# Side-chain replacements in a minibinder for a Rap1a immunity protein

The target was a Rap1a immunity protein domain-containing protein from Commensalibacter.

Target sequence: MKTKIAVLLAGFGFMALSGAQHADAQRVTPLQAGKFLQLCKNEKALKTCDAYISGIADSVAYSKMFAKNQGDINAPAGFCIATNVSGKEMRDKVIAWMDGHSDKLSQPAGAAVFTALHDAYPCNTKKDGKQ

Starting binder sequence: GMEEAVRALRELAEYEDEEEAVEIYRSAERDFVQVVIERLGLKGNISEEDKERFRELAIDRFISVLKRIKDD

Predicted complex (target, then binder):
Amino acid sequence: MKTKIAVLLAGFGFMALSGAQHADAQRVTPLQAGKFLQLCKNEKALKTCDAYISGIADSVAYSKMFAKNQGDINAPAGFCIATNVSGKEMRDKVIAWMDGHSDKLSQPAGAAVFTALHDAYPCNTKKDGKQ
Amino acid sequence: GMEEAVRALRELAEYEDEEEAVEIYRSAERDFVQVVIERLGLKGNISEEDKERFRELAIDRFISVLKRIKDD
């Protein structure tokens, strides 16, 4: 398998050698938060919205386990979501945050989702910044 | 991974255009790793293997949520 060079039927995905490195004029731009917000308000795309948010939550959960296994028990937790919190509740929190921060919707969707969850589901830590 | 996610997106979320489904998948794949690097402040000592593990876990969840809607 790894010893065989993939025999491609055609250069369809490569469009010629000149296009192989990047999309042509398309910058490699992640889905922006504004477009993501539209998905979360569109009844036909709610499944995609919920899946995206859940993926962010799991990525954060895995990174916490990774940090602990590396001996960094003080690594930032990001957010703390109880297991009984529904996908709908998380979506409602994300929508509310994004509606209140229209000036931040040009950033990547994942970054905005993280911030929304961070604000909605604080871990048991001091947040006032006195320290 | 991607083939399964793209199929789920096209079937469940009515994305008839395969290119749009692929773009959504690739954006999710990138954001799942980027959140770990940028928002959690993990040092730059994350190997490519670790990034792949983060990506795979988050993508599995993404697909699972998409499939649950289809089952119910």

Every structure and binding outcome described here was computed, and none was measured.

## L66S

Leu66, in the binder's third helix, rested against target Ala51. With L66S, the predicted association deteriorated sharply, and the starting design was kept. The candidate had no reliable pose, but serine was probably too small and polar to cover this nonpolar spot.

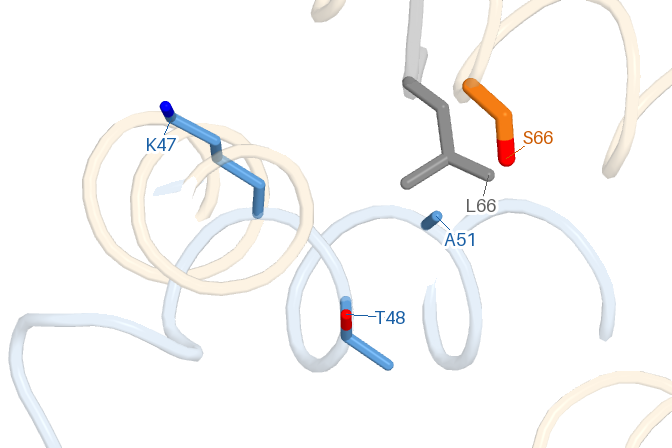
L66S laid onto the earlier pose near target Lys47, Thr48 and Ala51, with the old side chain gray, the new one orange and target residues blue. In every panel, a dashed line is a polar contact in that particular model; the discussion ignores those that don't recur across predictions.

## S27R

Binder Ser27, in the second helix, touched target Leu31 and hydrogen-bonded to its backbone and to target Tyr52. Between S27R and the starting design, the predicted advantage went heavily to the starting design. No dependable complex emerged, perhaps because arginine could not fit where serine had.

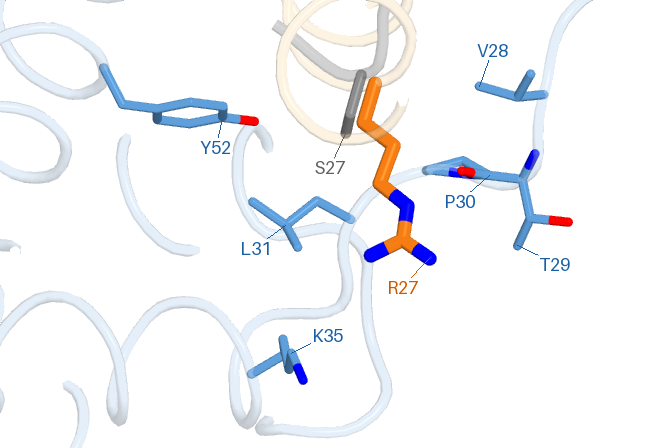
S27R beside target Pro30, Leu31 and Tyr52.

## I24L/D50E/F62Y

Binder Ile24 grazed target Thr48 and Tyr52, Asp50 lay against target Phe66, and Phe62 covered target Ala51 and Tyr52. In simulations, I24L/D50E/F62Y was predicted to bind far less favorably than the starting design and was dropped. With no trustworthy pose, the loss could not be traced to any one replacement.

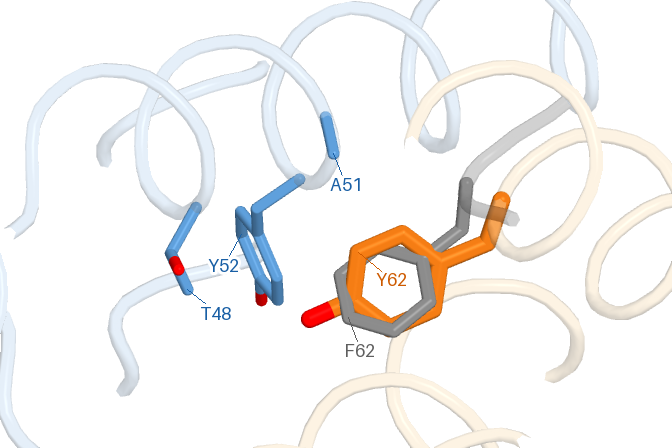
F62Y near target Thr48, Ala51 and Tyr52.

## L12E/I24S/F32Y

Binder Leu12 skimmed target Lys47, and Ile24 skimmed target Thr48 and Tyr52, while Phe32 in the second helix lay across target Tyr52, Gly55 and Ile56. With L12E/I24S/F32Y, the modelled association became much poorer, so the starting design stayed. The pose was uncertain. Polar residues at 12 and 24 may have unsettled the fold, or the new hydroxyl may have lacked room.

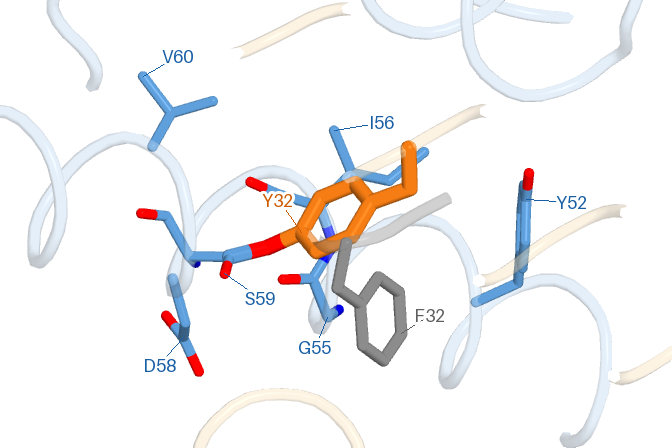
F32Y near target Tyr52, Gly55, Ile56 and Ser59.

## S27L

This candidate put leucine in place of the serine bonded to target Leu31 and Tyr52. The computed comparison strongly favored the starting design, which was retained. Like arginine, leucine gave no credible pose, suggesting that bulk or the missing hydroxyl mattered more than charge.

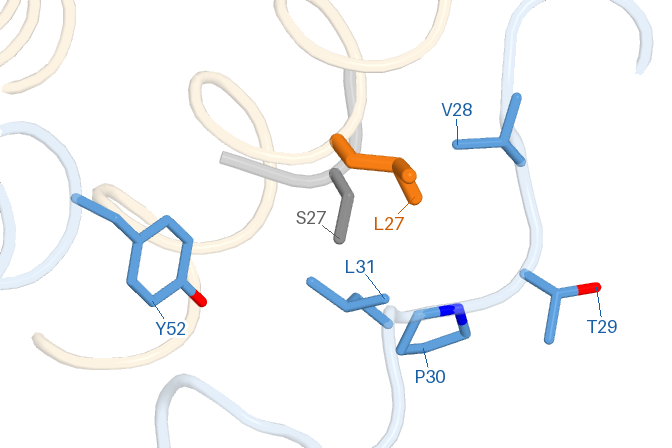
S27L beside target Pro30, Leu31 and Tyr52.

## V36P

Val36, in the binder's second helix, touched target Ser59 and Ser63. In simulations, V36P was predicted to bind far more favorably and became the best design so far.

Proline kept the same partners. Elsewhere, binder Ile24 reached target Leu39, Leu40 reached target Pro76, and Asp50 hydrogen-bonded to target Gln70. Proline lacks a backbone amide hydrogen and often bends a helix, so it may have reshaped the binder enough to seat other residues better.

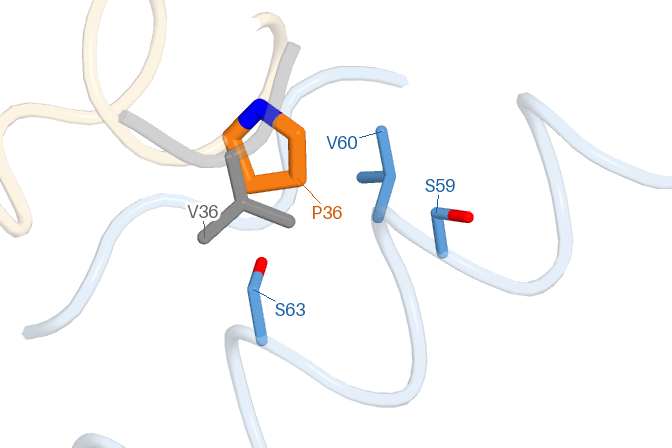
V36P against target Ser59, Val60 and Ser63.

## Y15R/D31K/F62Y

Binder Tyr15 brushed target Leu39, Ala45 and Thr48, Asp31 hydrogen-bonded to target Tyr52 and the Gly110 backbone, and Phe62 touched target Ala51. With Y15R/D31K/F62Y, the predicted association worsened greatly, and the set was discarded. No pose was convincing. Lysine's inability to accept aspartate's hydrogen bonds was one possible cause.

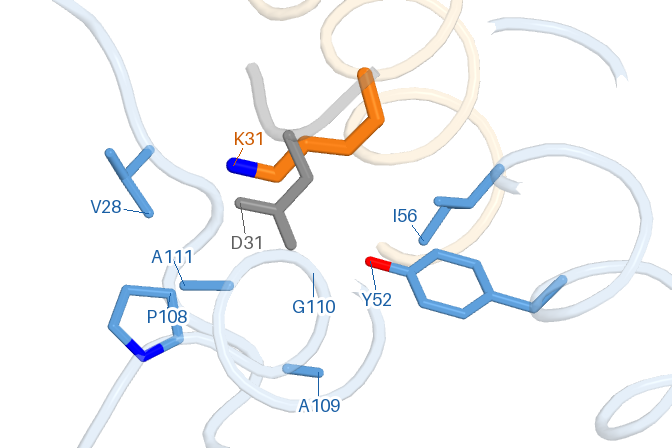
D31K near target Tyr52, Gly110 and Ala111.

## S27T/F54Y/F62K

Binder Ser27 met target Leu31 and Tyr52. In the third helix, Phe54 nestled among target Ser59, Tyr62, Ser63 and Phe66, and Phe62 met target Ala51. Against S27T/F54Y/F62K, the best design so far kept a large predicted advantage. The candidate could not be placed reliably. A charge at nonpolar position 62 was a plausible, though unisolated, culprit.

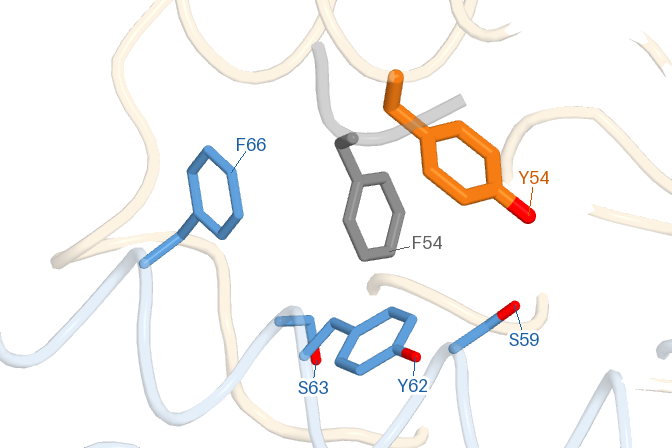
F54Y laid onto the earlier pose among target Ser59, Tyr62, Ser63 and Phe66.

## E14G

Glu14, in a binder loop, now made only glancing contact with target Lys44. In simulations, E14G was predicted to bind less favorably than the best design so far and was set aside. Glycine had no lasting partner, although binder Leu9 gained target Thr48 and Ala58 gained target Tyr62. These contacts did not clearly explain the decline.

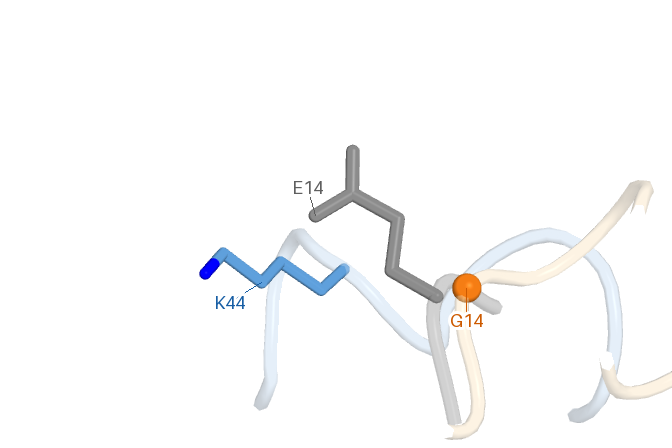
E14G near target Lys44.

## E14G/N45R/F54I

The binder's loop residues Glu14 and Asn45 grazed target Lys44 and Gln70, respectively, while Phe54 sat among target Ser59, Tyr62, Ser63 and Phe66. With E14G/N45R/F54I, the predicted association improved, and all three were carried forward.

Arg45 formed a salt bridge with target Asp72, Ile54 kept phenylalanine's partners, and Gly14 had none. Because E14G alone had been unfavorable, the gain probably came from the salt bridge, the fit of isoleucine, or both.

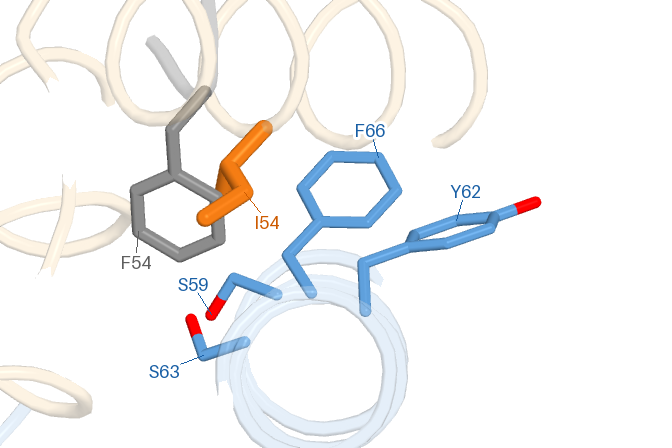
F54I among target Ser59, Tyr62, Ser63 and Phe66.

## S27K/F32N/I54T

Binder Ser27 bonded to target Leu31 and Tyr52, Phe32 covered the patch around target Gly55, and Ile54 adjoined target Tyr62 and Phe66. The computed comparison went heavily against S27K/F32N/I54T, which was dropped. It had no dependable pose, plausibly because it crowded position 27 while removing hydrophobic surface at 32 and 54.

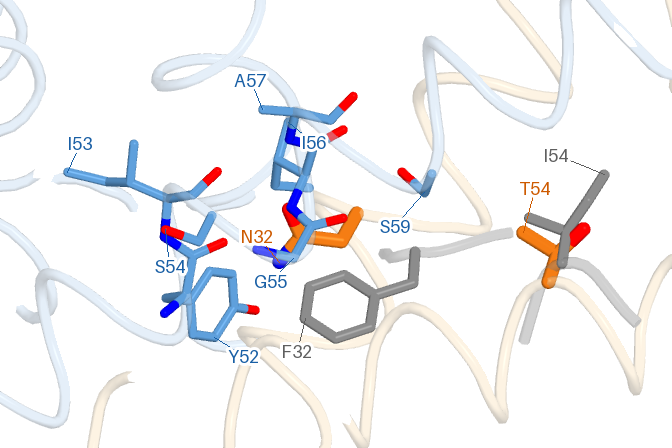
F32N and I54T laid onto the earlier pose, with target Tyr52, Gly55, Ile56 and Ser59.

## L40I

Leu40, in the binder's second helix, contacted target Val60, Lys64, Pro76 and Phe114. In simulations, L40I was predicted to bind far less favorably, so leucine stayed. Isoleucine kept Val60 and Pro76 but missed Lys64 and Phe114. The two side chains are isomers, so branching nearer the backbone probably spoiled the fit.

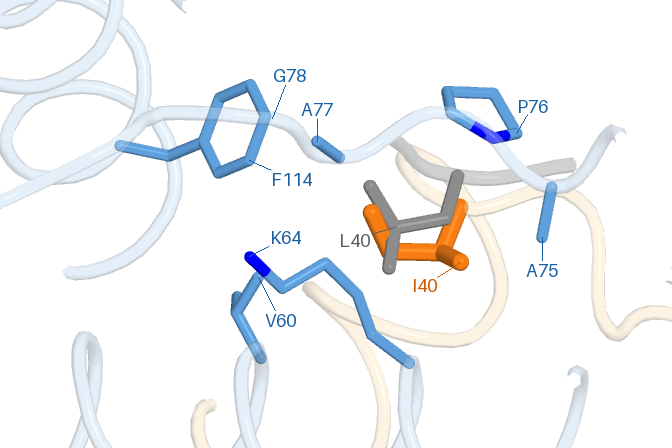
L40I near target Val60, Lys64, Pro76 and Phe114.

## I46L

Ile46, in a binder loop, only just reached target Phe66. With I46L, the predicted association held about level, and the replacement was not adopted. Leucine settled against target Phe66 and Ala67 while binder Leu40 lost target Lys64, changes that may have offset each other.

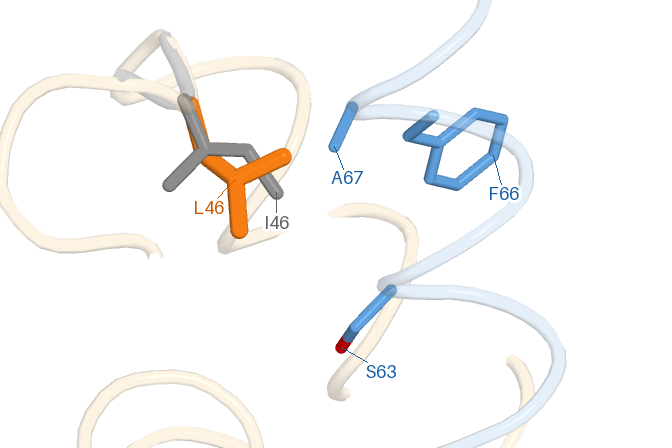
I46L near target Ser63, Phe66 and Ala67, with the old binder laid onto the new pose.

## S27A/R39S/R68S

Binder Ser27 bonded to target Leu31 and Tyr52. Arg39 hydrogen-bonded to target Gln107 and Thr115 while lying along Ala111 and Phe114, and the backbone of binder Arg68 bonded to target Lys47. Against S27A/R39S/R68S, the best design so far retained the predicted advantage.

Ala27 and Ser68 scarcely touched the target, Ser39 kept only Phe114, and binder Asp31 lost target Gly110. The missing hydrogen bonds probably contributed to the decline.

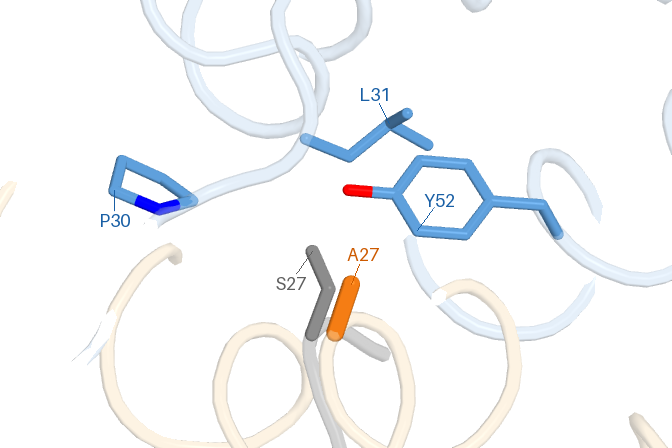
S27A beside target Pro30, Leu31 and Tyr52.

## E19D/D31E/I69P

Binder Glu19 formed a salt bridge with target Arg27, Asp31 bonded to target Tyr52 and Gly110, and Ile69 brushed target Lys47. In simulations, E19D/D31E/I69P was predicted to bind about as favorably as the best design so far, which remained in place.

Asp19 lost the salt bridge, and Pro69 stayed marginal. Glu31 kept aspartate's bonds and also reached target Pro108 and the Ala111 backbone, suggesting that either acid suited this site.

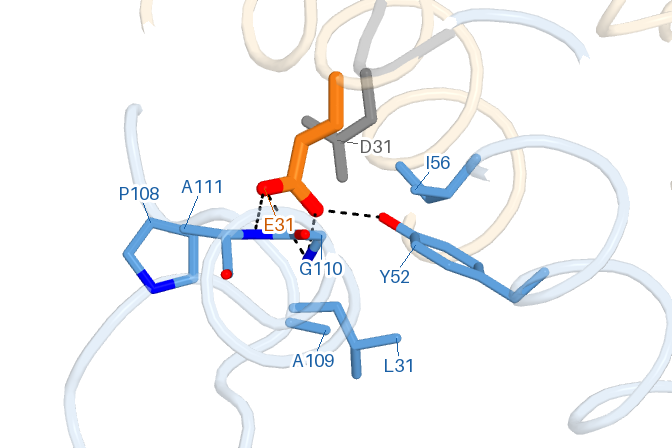
D31E near target Tyr52, Pro108, Gly110 and Ala111.

## R30Y/D31T/I54S

Binder Arg30 leaned on target Pro30, Asp31 linked target Tyr52 and Gly110, and Ile54 filled the site by target Tyr62 and Phe66. With R30Y/D31T/I54S, the modelled association deteriorated, and the set was dropped.

Tyr30 found no steady partner, and Thr31 kept Tyr52 but lost Gly110. Ser54 hydrogen-bonded to target Ser63 and the Ser59 backbone but lost Tyr62. The new polar contacts apparently did not repay these losses.

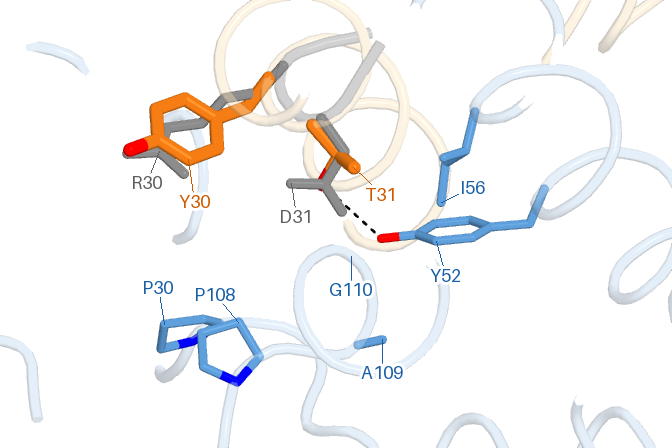
D31T and R30Y near target Pro30, Tyr52, Ile56 and Gly110.

## S27E/L40Y/L57Y

Binder Ser27 bonded to target Leu31 and Tyr52, Leu40 occupied the site by target Val60 and Phe114, and Leu57 touched target Tyr62. Compared with S27E/L40Y/L57Y, the best design so far kept a wide predicted lead.

Glu27 retained Leu31 but lost Tyr52, Tyr40 gained target Ser63 and Ala75 but lost Phe114, and Tyr57 added target Asp58. Losing Phe114 echoed L40I, although that effect was not isolated here.

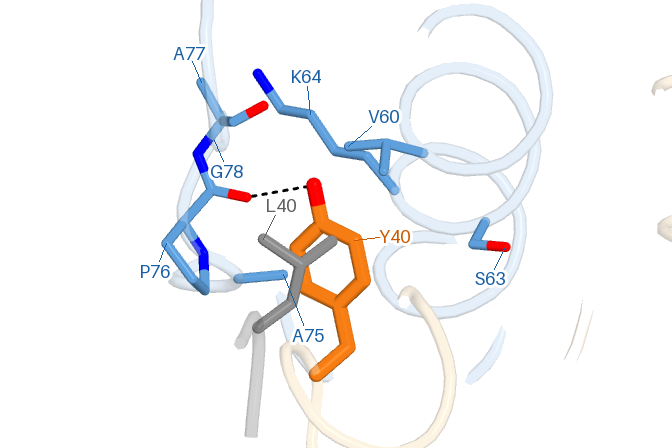
L40Y among target Val60, Ser63, Lys64, Ala75 and Pro76.

## Y15I/E23Q/I46L

Binder Tyr15 lay against target Leu39 and Thr48, while Glu23 and Ile46 grazed target Lys35 and Phe66, respectively. In simulations, Y15I/E23Q/I46L was predicted to bind more favorably and became the best design so far.

Ile15 kept Thr48, Gln23 hydrogen-bonded to the target's Thr29 backbone, and Leu46 met target Phe66 and Ala67. Binder Ala13 and Ile24 also gained Thr48, although the Ser27 side chain lost its bond to target Tyr52. Since I46L alone had been neutral, Y15I, E23Q or the combination probably supplied the gain.

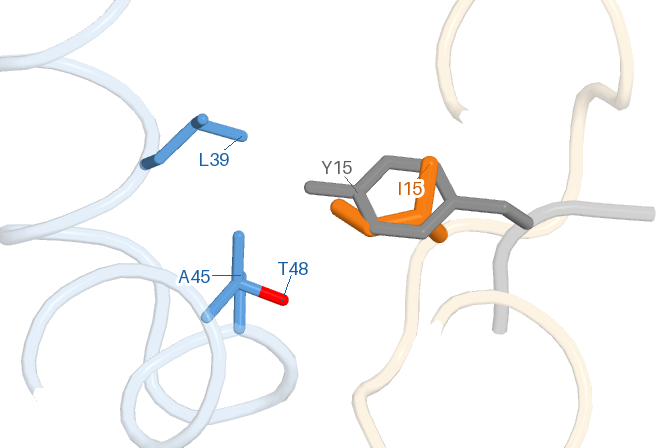
Y15I near target Leu39, Ala45 and Thr48.

## F32D

Binder Phe32 spread over target Tyr52, Gly55, Ile56 and Ser59. With F32D, the predicted association deteriorated severely, and phenylalanine stayed. No reliable pose remained, probably because a small charged group, costly to bury, could not substitute for a broad nonpolar ring.

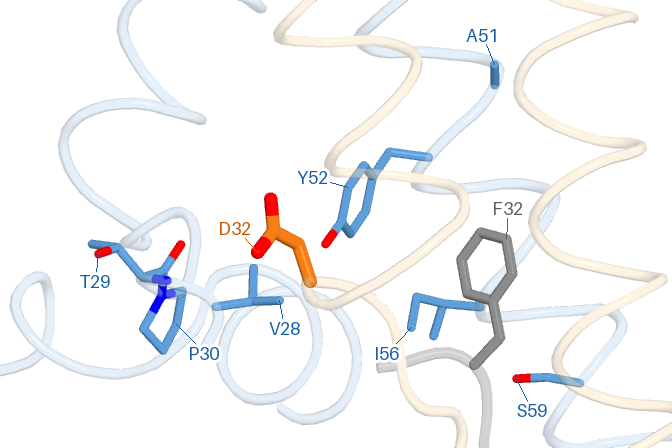
F32D laid onto the earlier pose near target Tyr52, Ile56 and Ser59.

## The best design overall

The best design carried E14G/Y15I/E23Q/V36P/N45R/I46L/F54I and was predicted to bind far better than the starting design.

Final sequence: GMEEAVRALRELAGIEDEEEAVQIYRSAERDFVQVPIERLGLKGRLSEEDKERIRELAIDRFISVLKRIKDD

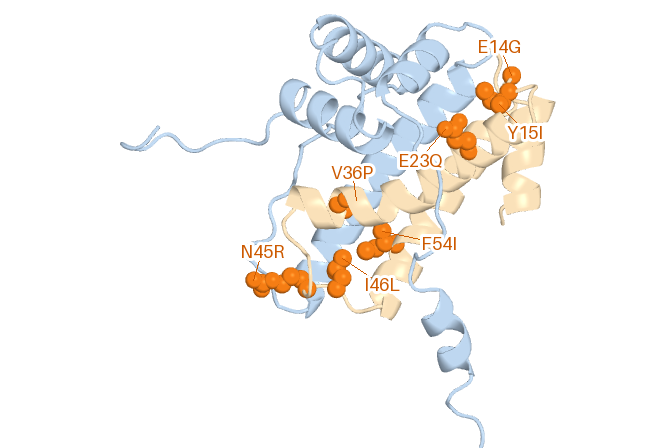
The final complex, with the target pale blue, the binder pale orange and side chains that differ from the start as orange spheres.

## What the predictions favored

The predictions favored a nonpolar face, built from the binder's second and third helices, against the target's helical stretch from Ala51 to Phe66. Single replacements supported binder Phe32, Leu40 and Leu66, and showed a large benefit from proline at 36. Phe62 and a hydrophobic residue at 54 were supported only by combined replacements.

Around that face, the favored designs had a small serine at 27, an acid at 31 linking target Tyr52 to the Gly110 backbone, and a long arginine at 39. Binder Arg45, facing target Asp72, and Gln23, facing target Thr29, belonged to improved candidates but were never tested alone.

The predictions argued against bulk at 27, charge at 32 and a small polar residue at 66. They also cautioned against replacements at 40 that lost target Phe114, even one as seemingly mild as isoleucine.